A patch of methionines, prolines and alanines, flanked by an arginine and a lysine, poses a mixed chemical problem: a binder has to cover nonpolar surface while accommodating flexible, positively charged side chains. The site belongs to a ribosomal protein from the Patescibacteria group. All structures and outcomes here are computed from models of the interface, not measured.

The target sequence, which may be one domain of the protein, is: MNKQKLFTLNEAVDVLKKFKKASFDETVELHINVKEKGLSGQIALPHGTGKKVRIKVADDALIDAVSKGTIDFDILIAEPSMMGKLAKVARILGPKGLMPNPKAGTITTEPQKLIEKLSHGQVNYKTETEAPIIHMSVGKLSFAEKQLSENISTALSAIGSTKINNVTLKSTMSPAIKLQIAS

The starting design, a 94-residue minibinder, is: GVRRFMPYLRLRLTGDARADFERIRALHGRFDAALEELARRDAEARFYVEAANIWFVAAEAAVEDDSPDDDIFGYMRQYLDTDRDLVELLRRRQ

Co-folded model of the target and the binder:
């Protein structure tokens, strides 16, 4: 019995798309076993992850709309000068986790630059707390094979093959596919 | 210096919202000048100092208008988390 085959990137993506599909557009993930814990970073995926993210920049009109109960964004960006006015809606946005904060980088002097960065599929990654494993979304099953391949290649290159023990590709409902690592 | 006082910002909430807020108020006032000076010389640290102040004001307002304890605790946790994140930022710059 052949227990394990390592697939090239193109083979893996092709096989992944041939499994029986769920009724929803499944997320495609990499599971990356690395040599040591404590790895983290940011990767700009050329085709994004397929999540539609509504991003807005705080201004007086937005703050007024929030105070009246309208919240139509997933990420709120603020310039430092707007922070004082945002205090008025902190008791609304805070419990929802929508308040701009410095750790997330959503307080910035260059909001348009951050919008472009977030719109181009920036993904943060880090190893799990208890294991040297990185889990990363690299798109949706509906992405073209080339788009998935480019996203996966970009992600693996950013982490670096010398830090990687093995890589598994899967979608939400699929079996796992072990990738051949070119190093 | 500021770094010597940052570990004390790990104040733990006891479940008494008003007592916990008075402890936070005392700590906030004690470090006010030191954090203001840090914010002048370090623009990224300034974002944390300003964000923490917003959560402090939110907690203060919630105590003043007798909001539910869970709301007050939420604001106090955000305040403490922001200060802890500032300590971590400063440690990375050592």
């Amino acid at each position: 019995m052949n227990k394990q085959k390592l697939f090239t990137l193109n083979e893996a993506v092709d096989v992944l798309k041939k499994f029986k599909k769920a009724s929803f557009d499944e997320t495609v993930e990499l599971h990356i076993n690395v040599k040591e814990k404590g790895l983290s970073g940011q990767i700009a995926l050329p085709h994004g992850t397929g999540k539609k993210v509504r991003i807005k920049v705080a201004d007086d009109a937005l703050i007024d709309a929030v105070s009246k109960g309208t919240i139509d964004f997933d990420i709120l960006i603020a310039e430092p000068s707007m922070m004082g006015k945002l205090a008025k809606v902190a008791r609304i946005l805070g419990p929802k986790g929508l308040m701009p904060n410095p750790k997330a980088g959503t307080i910035t002097t260059e909001p348009q630059k951050l919008i472009e960065k977030l719109s181009h599929g920036q993904v943060n990654y880090k190893t799990e707390t208890e294991a040297p494993i990185i889990h990363m979304s690299v798109g949706k099953l509906s992405f073209a094979e080339k788009q998935l391949s480019e996203n996966i290649s970009t992600a693996l290159s950013a982490i670096g093959s010398t830090k990687i023990n093995n890589v598994t590709l899967k979608s939400t409902m699929s079996p796992a596919i072990k990738l051949q690592i070119a190093s | 210096g500021v770094r010597r006082f940052m570990p004390y910002l790990r104040l733990r909430l006891t479940g008494d919202a008003r007592a916990d807020f008075e402890r936070i108020r005392a700590l906030h006032g004690r470090f006010d000048a030191a954090l203001e000076e840090l914010a002048r010389r370090d623009a990224e640290a300034r974002f944390y100092v300003e964000a923490a102040n917003i959560w402090f004001v939110a907690a203060e307002a919630a105590v003043e208008d007798d909001s539910p304890d869970d709301d007050i605790f939420g604001y106090m946790r955000q305040y403490l988390d922001t200060d802890r994140d500032l300590v971590e930022l400063l440690r990375r710059r050592q």

The binder meets the target through helix 3, helix 4 and the loop between them. Each step mutates the running best, initially the starting design, and is compared with it.

Step 1 makes the mutation D65N in helix 3, which is predicted to impair binding. The binder's Asp65 forms a salt bridge with the target's Arg91. Asparagine has nearly the same shape but no charge, so the lost attraction is a likely cause, although the variant cannot be placed reliably on the target. Asp65 stays.

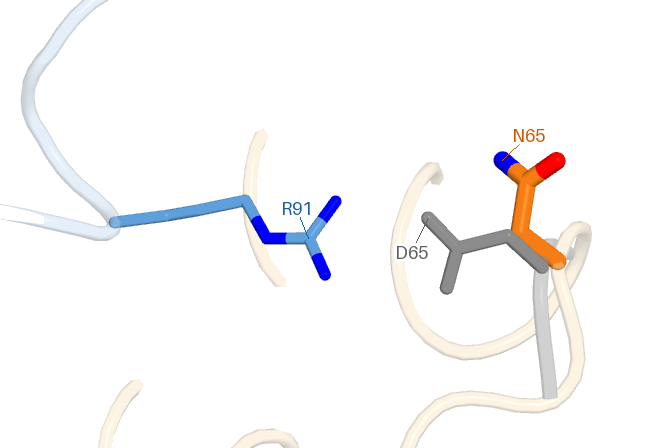
D65N laid onto the earlier design's pose, with the old side chain in gray, the new one in orange and the target's Arg91 in blue. Each close-up shows one of several predicted models, with close polar atoms joined by dashes; the text goes by what most predictions agree on, which may be fewer bonds.

In step 2, W55Y in helix 3 is predicted to destabilize the complex. The binder's Trp55 lies against target Ala90, Gly94 and Met99. Glycine leaves room for a broad ring to approach the backbone, and tyrosine may cover that surface less fully. The variant's own contacts are uncertain, and it is dropped.

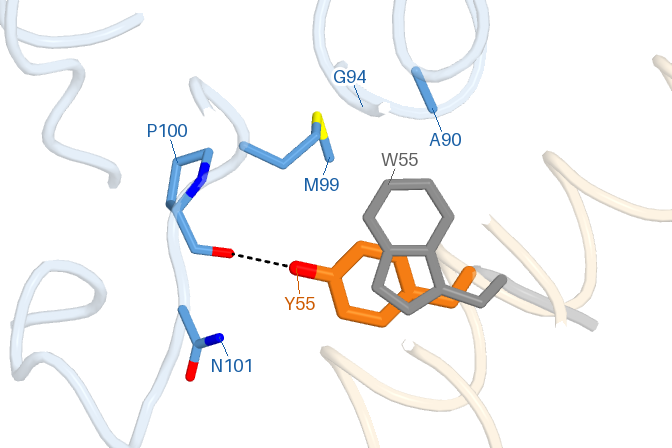
W55Y beside target Ala90, Gly94, Met99, Pro100 and Asn101.

Step 3 introduces D85E in helix 4, and the variant is predicted to bind worse. The binder's Asp85 rests against target Lys103 and forms a salt bridge with it. Glutamate keeps the charge but adds a methylene, which could misplace the carboxylate. No dependable model of the complex confirms this, and aspartate remains.

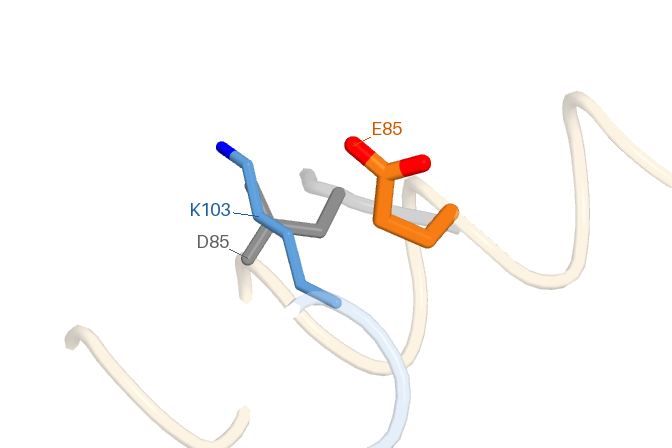
D85E next to target Lys103.

Step 4, A58Q in helix 3, is predicted to impair binding. The binder's Ala58 only grazes target Arg91. Glutamine offers hydrogen bonds but needs much more room, so crowding is plausible, though the variant's position on the target is unresolved. Alanine is retained.

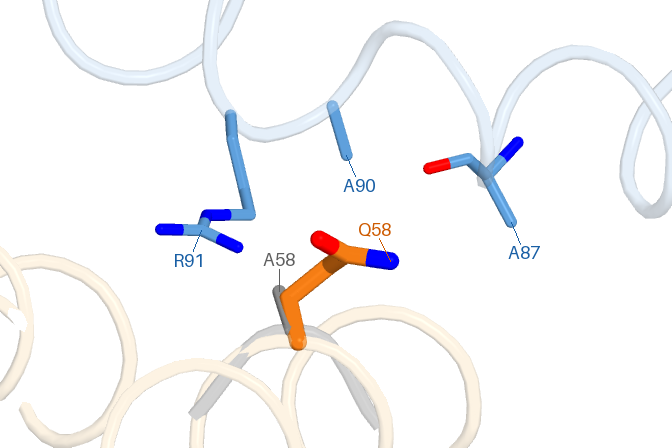
A58Q laid onto the earlier pose, near target Ala87, Ala90 and Arg91.

With S67V in the loop, step 5 is predicted to destabilize the complex. The binder's Ser67 hydrogen-bonds to target Arg91, something the hydrocarbon side chain of valine cannot do. Removing a polar partner from beside a charge probably carries a cost, but the modelled arrangement is too uncertain to show it. The mutation is discarded.

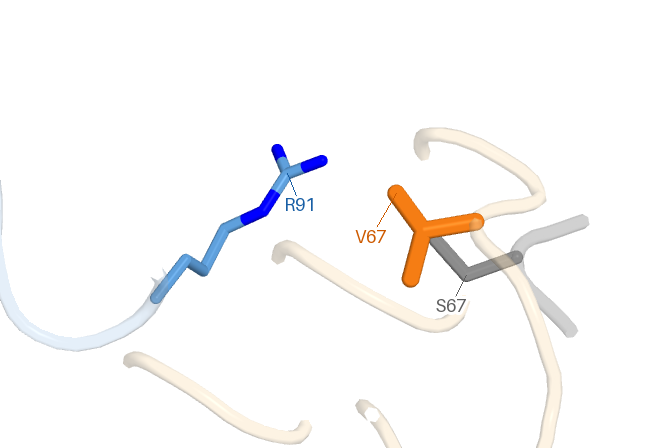
S67V alongside target Arg91.

Step 6 tries W55L in helix 3, giving a design predicted to bind worse. Leucine is hydrophobic but smaller than the indole that spans target Ala90, Gly94 and Met99, and no clear binding mode emerges. Together with the tyrosine result, this suggests that neither aromatic nor nonpolar character suffices without tryptophan's breadth. Trp55 stays.

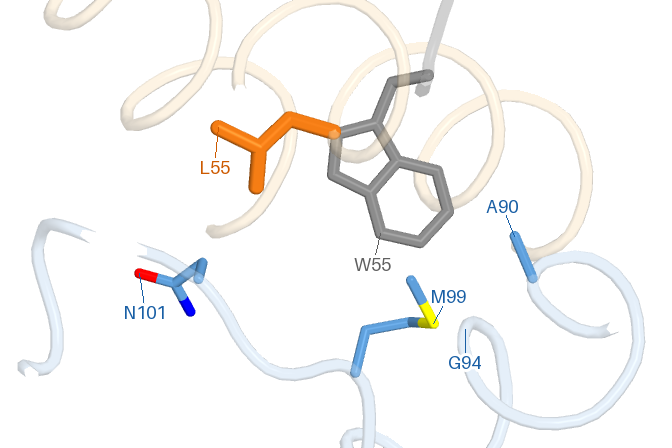
W55L with target Ala90, Gly94, Met99 and Asn101.

Step 7 makes I54V in helix 3, which is predicted to improve binding greatly. The binder's Ile54 touches target Met83, Ala87 and Met99, while valine, one carbon smaller, keeps Met83 and Ala87. Elsewhere, the binder's Arg46, Glu50 and Val57 now reach target Pro80, Met83 and Ala87, respectively. Binder Phe47 leaves target Pro102, and binder Tyr75 loses its hydrogen bond to the backbone of target Arg91. The smaller side chain seems to let the helix settle differently, so a residue can touch less while its neighbours gain. This variant becomes the running best.

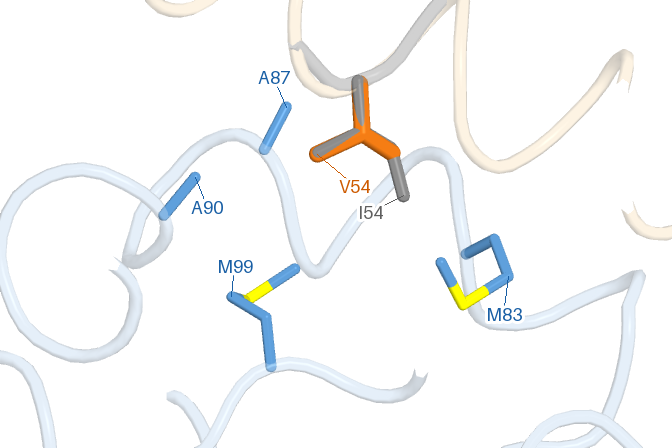
I54V with the old binder laid onto the new pose, among target Met83, Ala87, Ala90 and Met99.

Step 8 combines A51W and V54D in helix 3, and the pair is predicted to destabilize the complex severely. The binder's Ala51 sits against target Pro102, and its Val54 against target Met83 and Ala87. Tryptophan may be too bulky, and aspartate would have to shed water on a nonpolar surface. Either could explain why no convincing complex appears, and neither is kept.

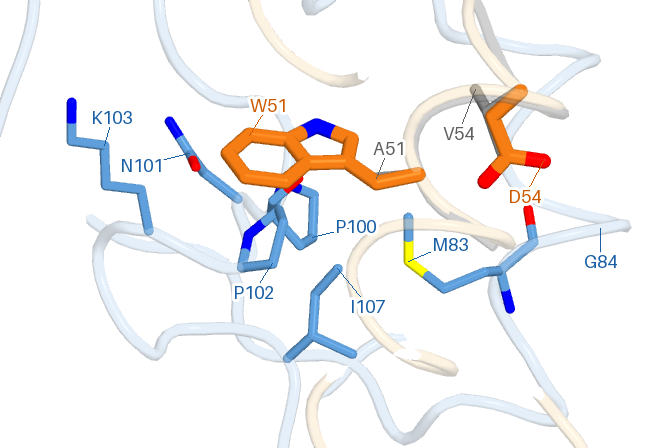
A51W and V54D laid onto the earlier pose, near target residues including Met83, Pro102 and Ile107.

In step 9, Y75E in helix 4 is predicted to impair binding sharply. The binder's Tyr75 lies against target Arg91. Glutamate could in principle pair with that arginine, yet the variant finds no well-defined placement. The ring's broad surface apparently offers something that an opposite charge cannot replace, and tyrosine remains.

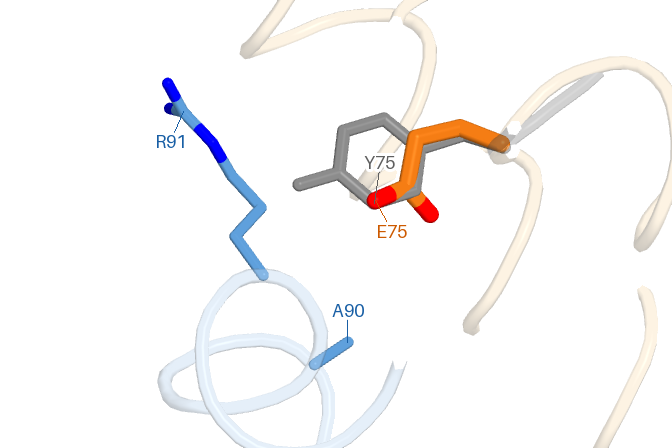
Y75E laid onto the earlier pose, beside target Ala90 and Arg91.

Step 10 pairs V54I with A62W in helix 3, and the result is predicted to bind far worse. The binder's Val54 contacts target Met83 and Ala87, while its Ala62 scarcely reaches target Arg91; the new contacts cannot be trusted. Restoring isoleucine undoes step 7 and could account for the loss alone, leaving the effect of tryptophan unknown. Both mutations are set aside.

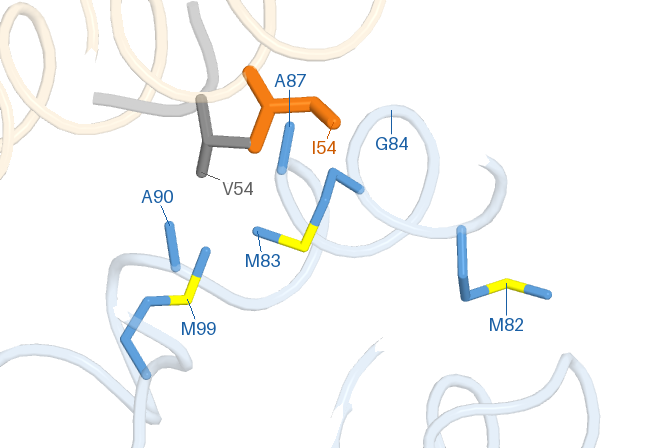
V54I amid target residues including Met83, Ala87, Ala90 and Met99.

Step 11, F47Y in helix 3, is predicted to leave binding about the same. Either ring rests on target Pro80 and Ile107, and the added hydroxyl appears to find neither a partner nor an obstacle. The running best keeps Phe47.

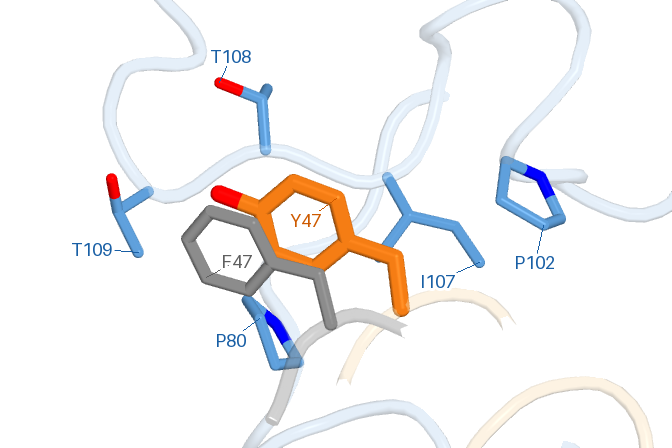
F47Y near target Pro80, Pro102, Ile107, Thr108 and Thr109.

Step 12 joins F47V in helix 3 with S67K in the loop and is predicted to impair binding greatly. At binder position 47, valine keeps target Ile107 and trades Pro80 for Pro102. At position 67, lysine loses serine's hydrogen bond to target Arg91 and makes no lasting contact. Repulsion between like charges is a reasonable suspect, but this step cannot separate the mutations, and the pair is dropped.

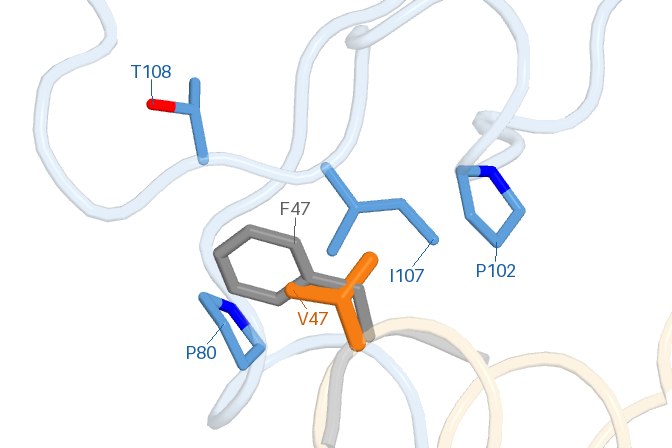
F47V with target Pro80, Pro102, Ile107 and Thr108.

In step 13, S67Y in the loop and Y75W in helix 4 are predicted to destabilize the complex markedly. Both original residues engage target Arg91, serine by a hydrogen bond and tyrosine by packing. Enlarging both may crowd the arginine, though without a reliable structure or separate variants the blame cannot be assigned. The running best is unchanged.

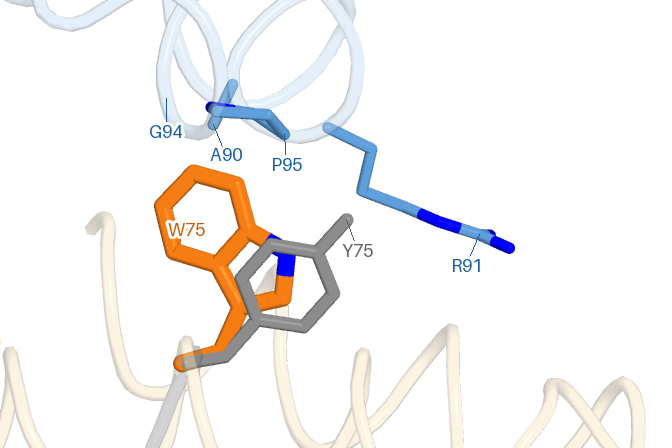
Y75W laid onto the earlier pose, by target Ala90, Arg91, Gly94 and Pro95.

Step 14 makes D65E in helix 3, and the variant is predicted to bind far worse. Glutamate retains the charge that binder Asp65 uses to pair with target Arg91, but the binding geometry becomes uncertain. Since asparagine also fares worse, this position seems to need both negative charge and short reach. Asp65 is retained.

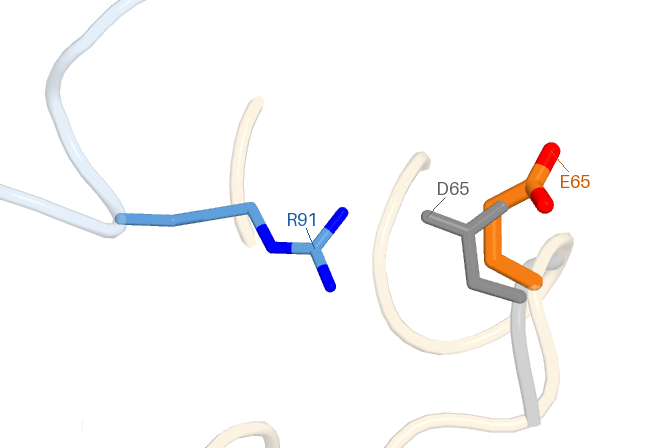
D65E laid onto the earlier pose, next to target Arg91.

With S67D in the loop, step 15 is predicted to stabilize the complex. Serine's hydrogen bond to target Arg91 becomes a salt bridge, and binder Phe47 gains contact with target Thr109. Arginine's guanidinium group can engage several acceptors at once, so another carboxylate near binder Asp65 plausibly holds it more firmly. S67D joins I54V in the running best.

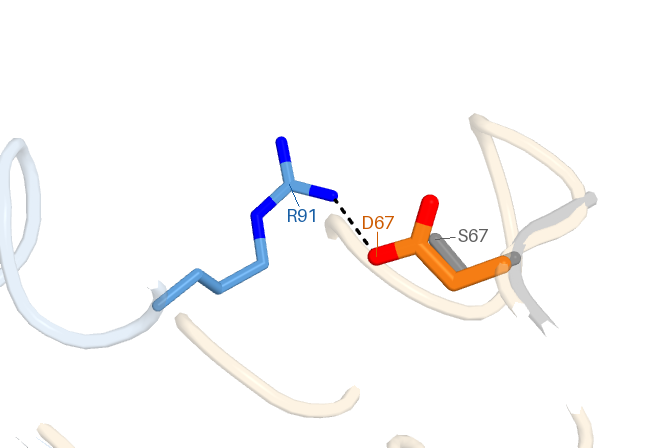
S67D beside target Arg91.

Step 16 combines F47V and E50L in helix 3, which together are predicted to improve binding. The binder's Val47 gives up target Pro80 and Thr109, keeps Ile107 and picks up Pro102. Its Leu50 retains glutamate's contact with target Met83 and extends to Pro80, which binder Arg46 no longer touches. Leucine may suit this nonpolar patch better than a charged residue, while covering surface that phenylalanine vacates. Neither mutation is tested alone, so the credit belongs to the pair, and both are carried forward. F47V also appears in step 12, a reminder that a losing pair does not condemn each member.

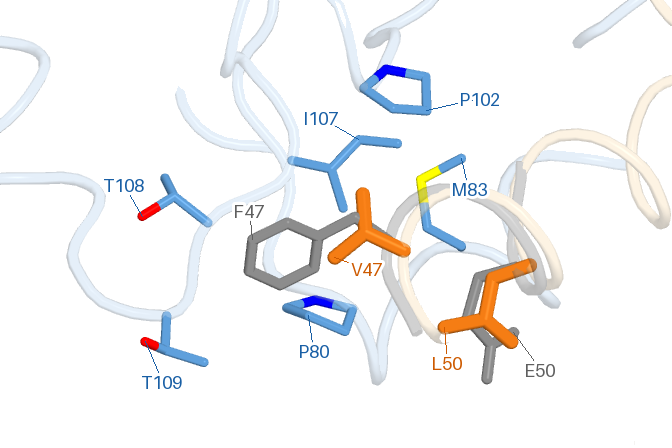
F47V and E50L among target residues including Pro80, Met83, Pro102 and Ile107.

In step 17, Y48L in helix 3 yields a design predicted to bind worse. Leucine touches target Pro102 as tyrosine does, but binder Leu50 loses contact with target Met83. Exchanging a flat ring for a branched side chain may shift the helix enough to loosen nearby packing. Tyr48 stays.

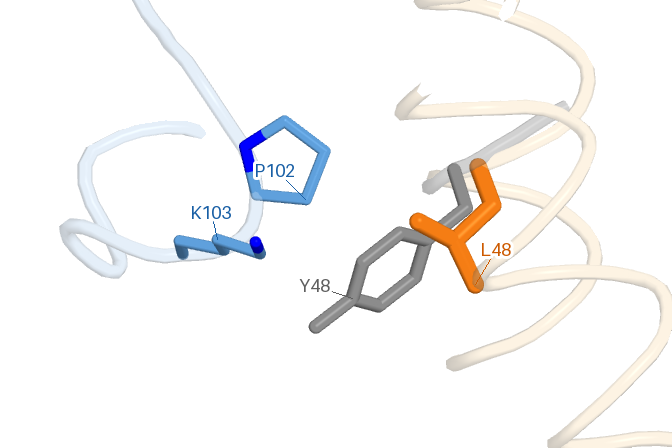
Y48L near target Pro102 and Lys103.

Step 18 pairs Y48F in helix 3 with D67T in the loop and is predicted to destabilize the complex. Phenylalanine preserves the contact with target Pro102, while threonine replaces the salt bridge to target Arg91 with a hydrogen bond. The lost charge is a likely contributor, consistent with step 15, although the missing tyrosine hydroxyl may also matter. Neither mutation is kept.

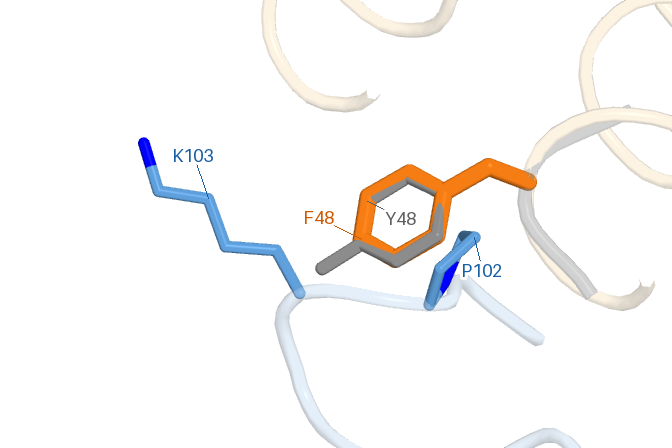
Y48F alongside target Pro102 and Lys103.

The best design overall is that of step 16, carrying F47V, E50L, I54V and S67D. It is predicted to bind far better than the start, and its interface is modelled with confidence.

Its sequence is: GVRRFMPYLRLRLTGDARADFERIRALHGRFDAALEELARRDAEARVYVLAANVWFVAAEAAVEDDDPDDDIFGYMRQYLDTDRDLVELLRRRQ

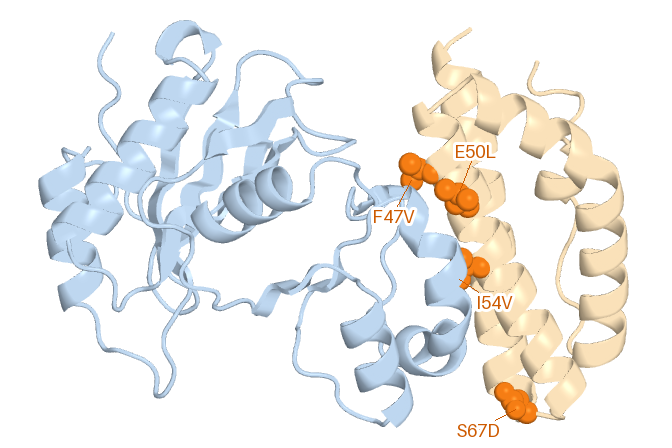
The whole final complex, with the target in pale blue, the binder in pale orange and the side chains that differ from the start as orange spheres.

Against this target, the predictions favor a helix with closely fitted nonpolar side chains. On the binder, Val47 and Leu50 together cover target Pro80, Met83, Pro102 and Ile107, while Tyr48 and Ala51 also meet Pro102. Position 54 does best with a compact valine against target Met83 and Ala87, supported by binder Val57, whereas position 55 favors a broad tryptophan over target Gly94 and Met99.

For the target's charges, the predictions favor short acidic side chains: binder Asp65 and Asp67 for Arg91, and binder Asp85 for Lys103. The binder's Ala61 and Tyr75 add packing and hydrogen bonds at Arg91, with the tyrosine also reaching target Pro95. The changes to avoid are lengthening the aspartates at binder positions 65 and 85, neutralizing 65, making 67 nonpolar, shrinking Trp55 and removing the rings at 48 or 75. Extra bulk at 54 or 58 is also predicted to impair binding.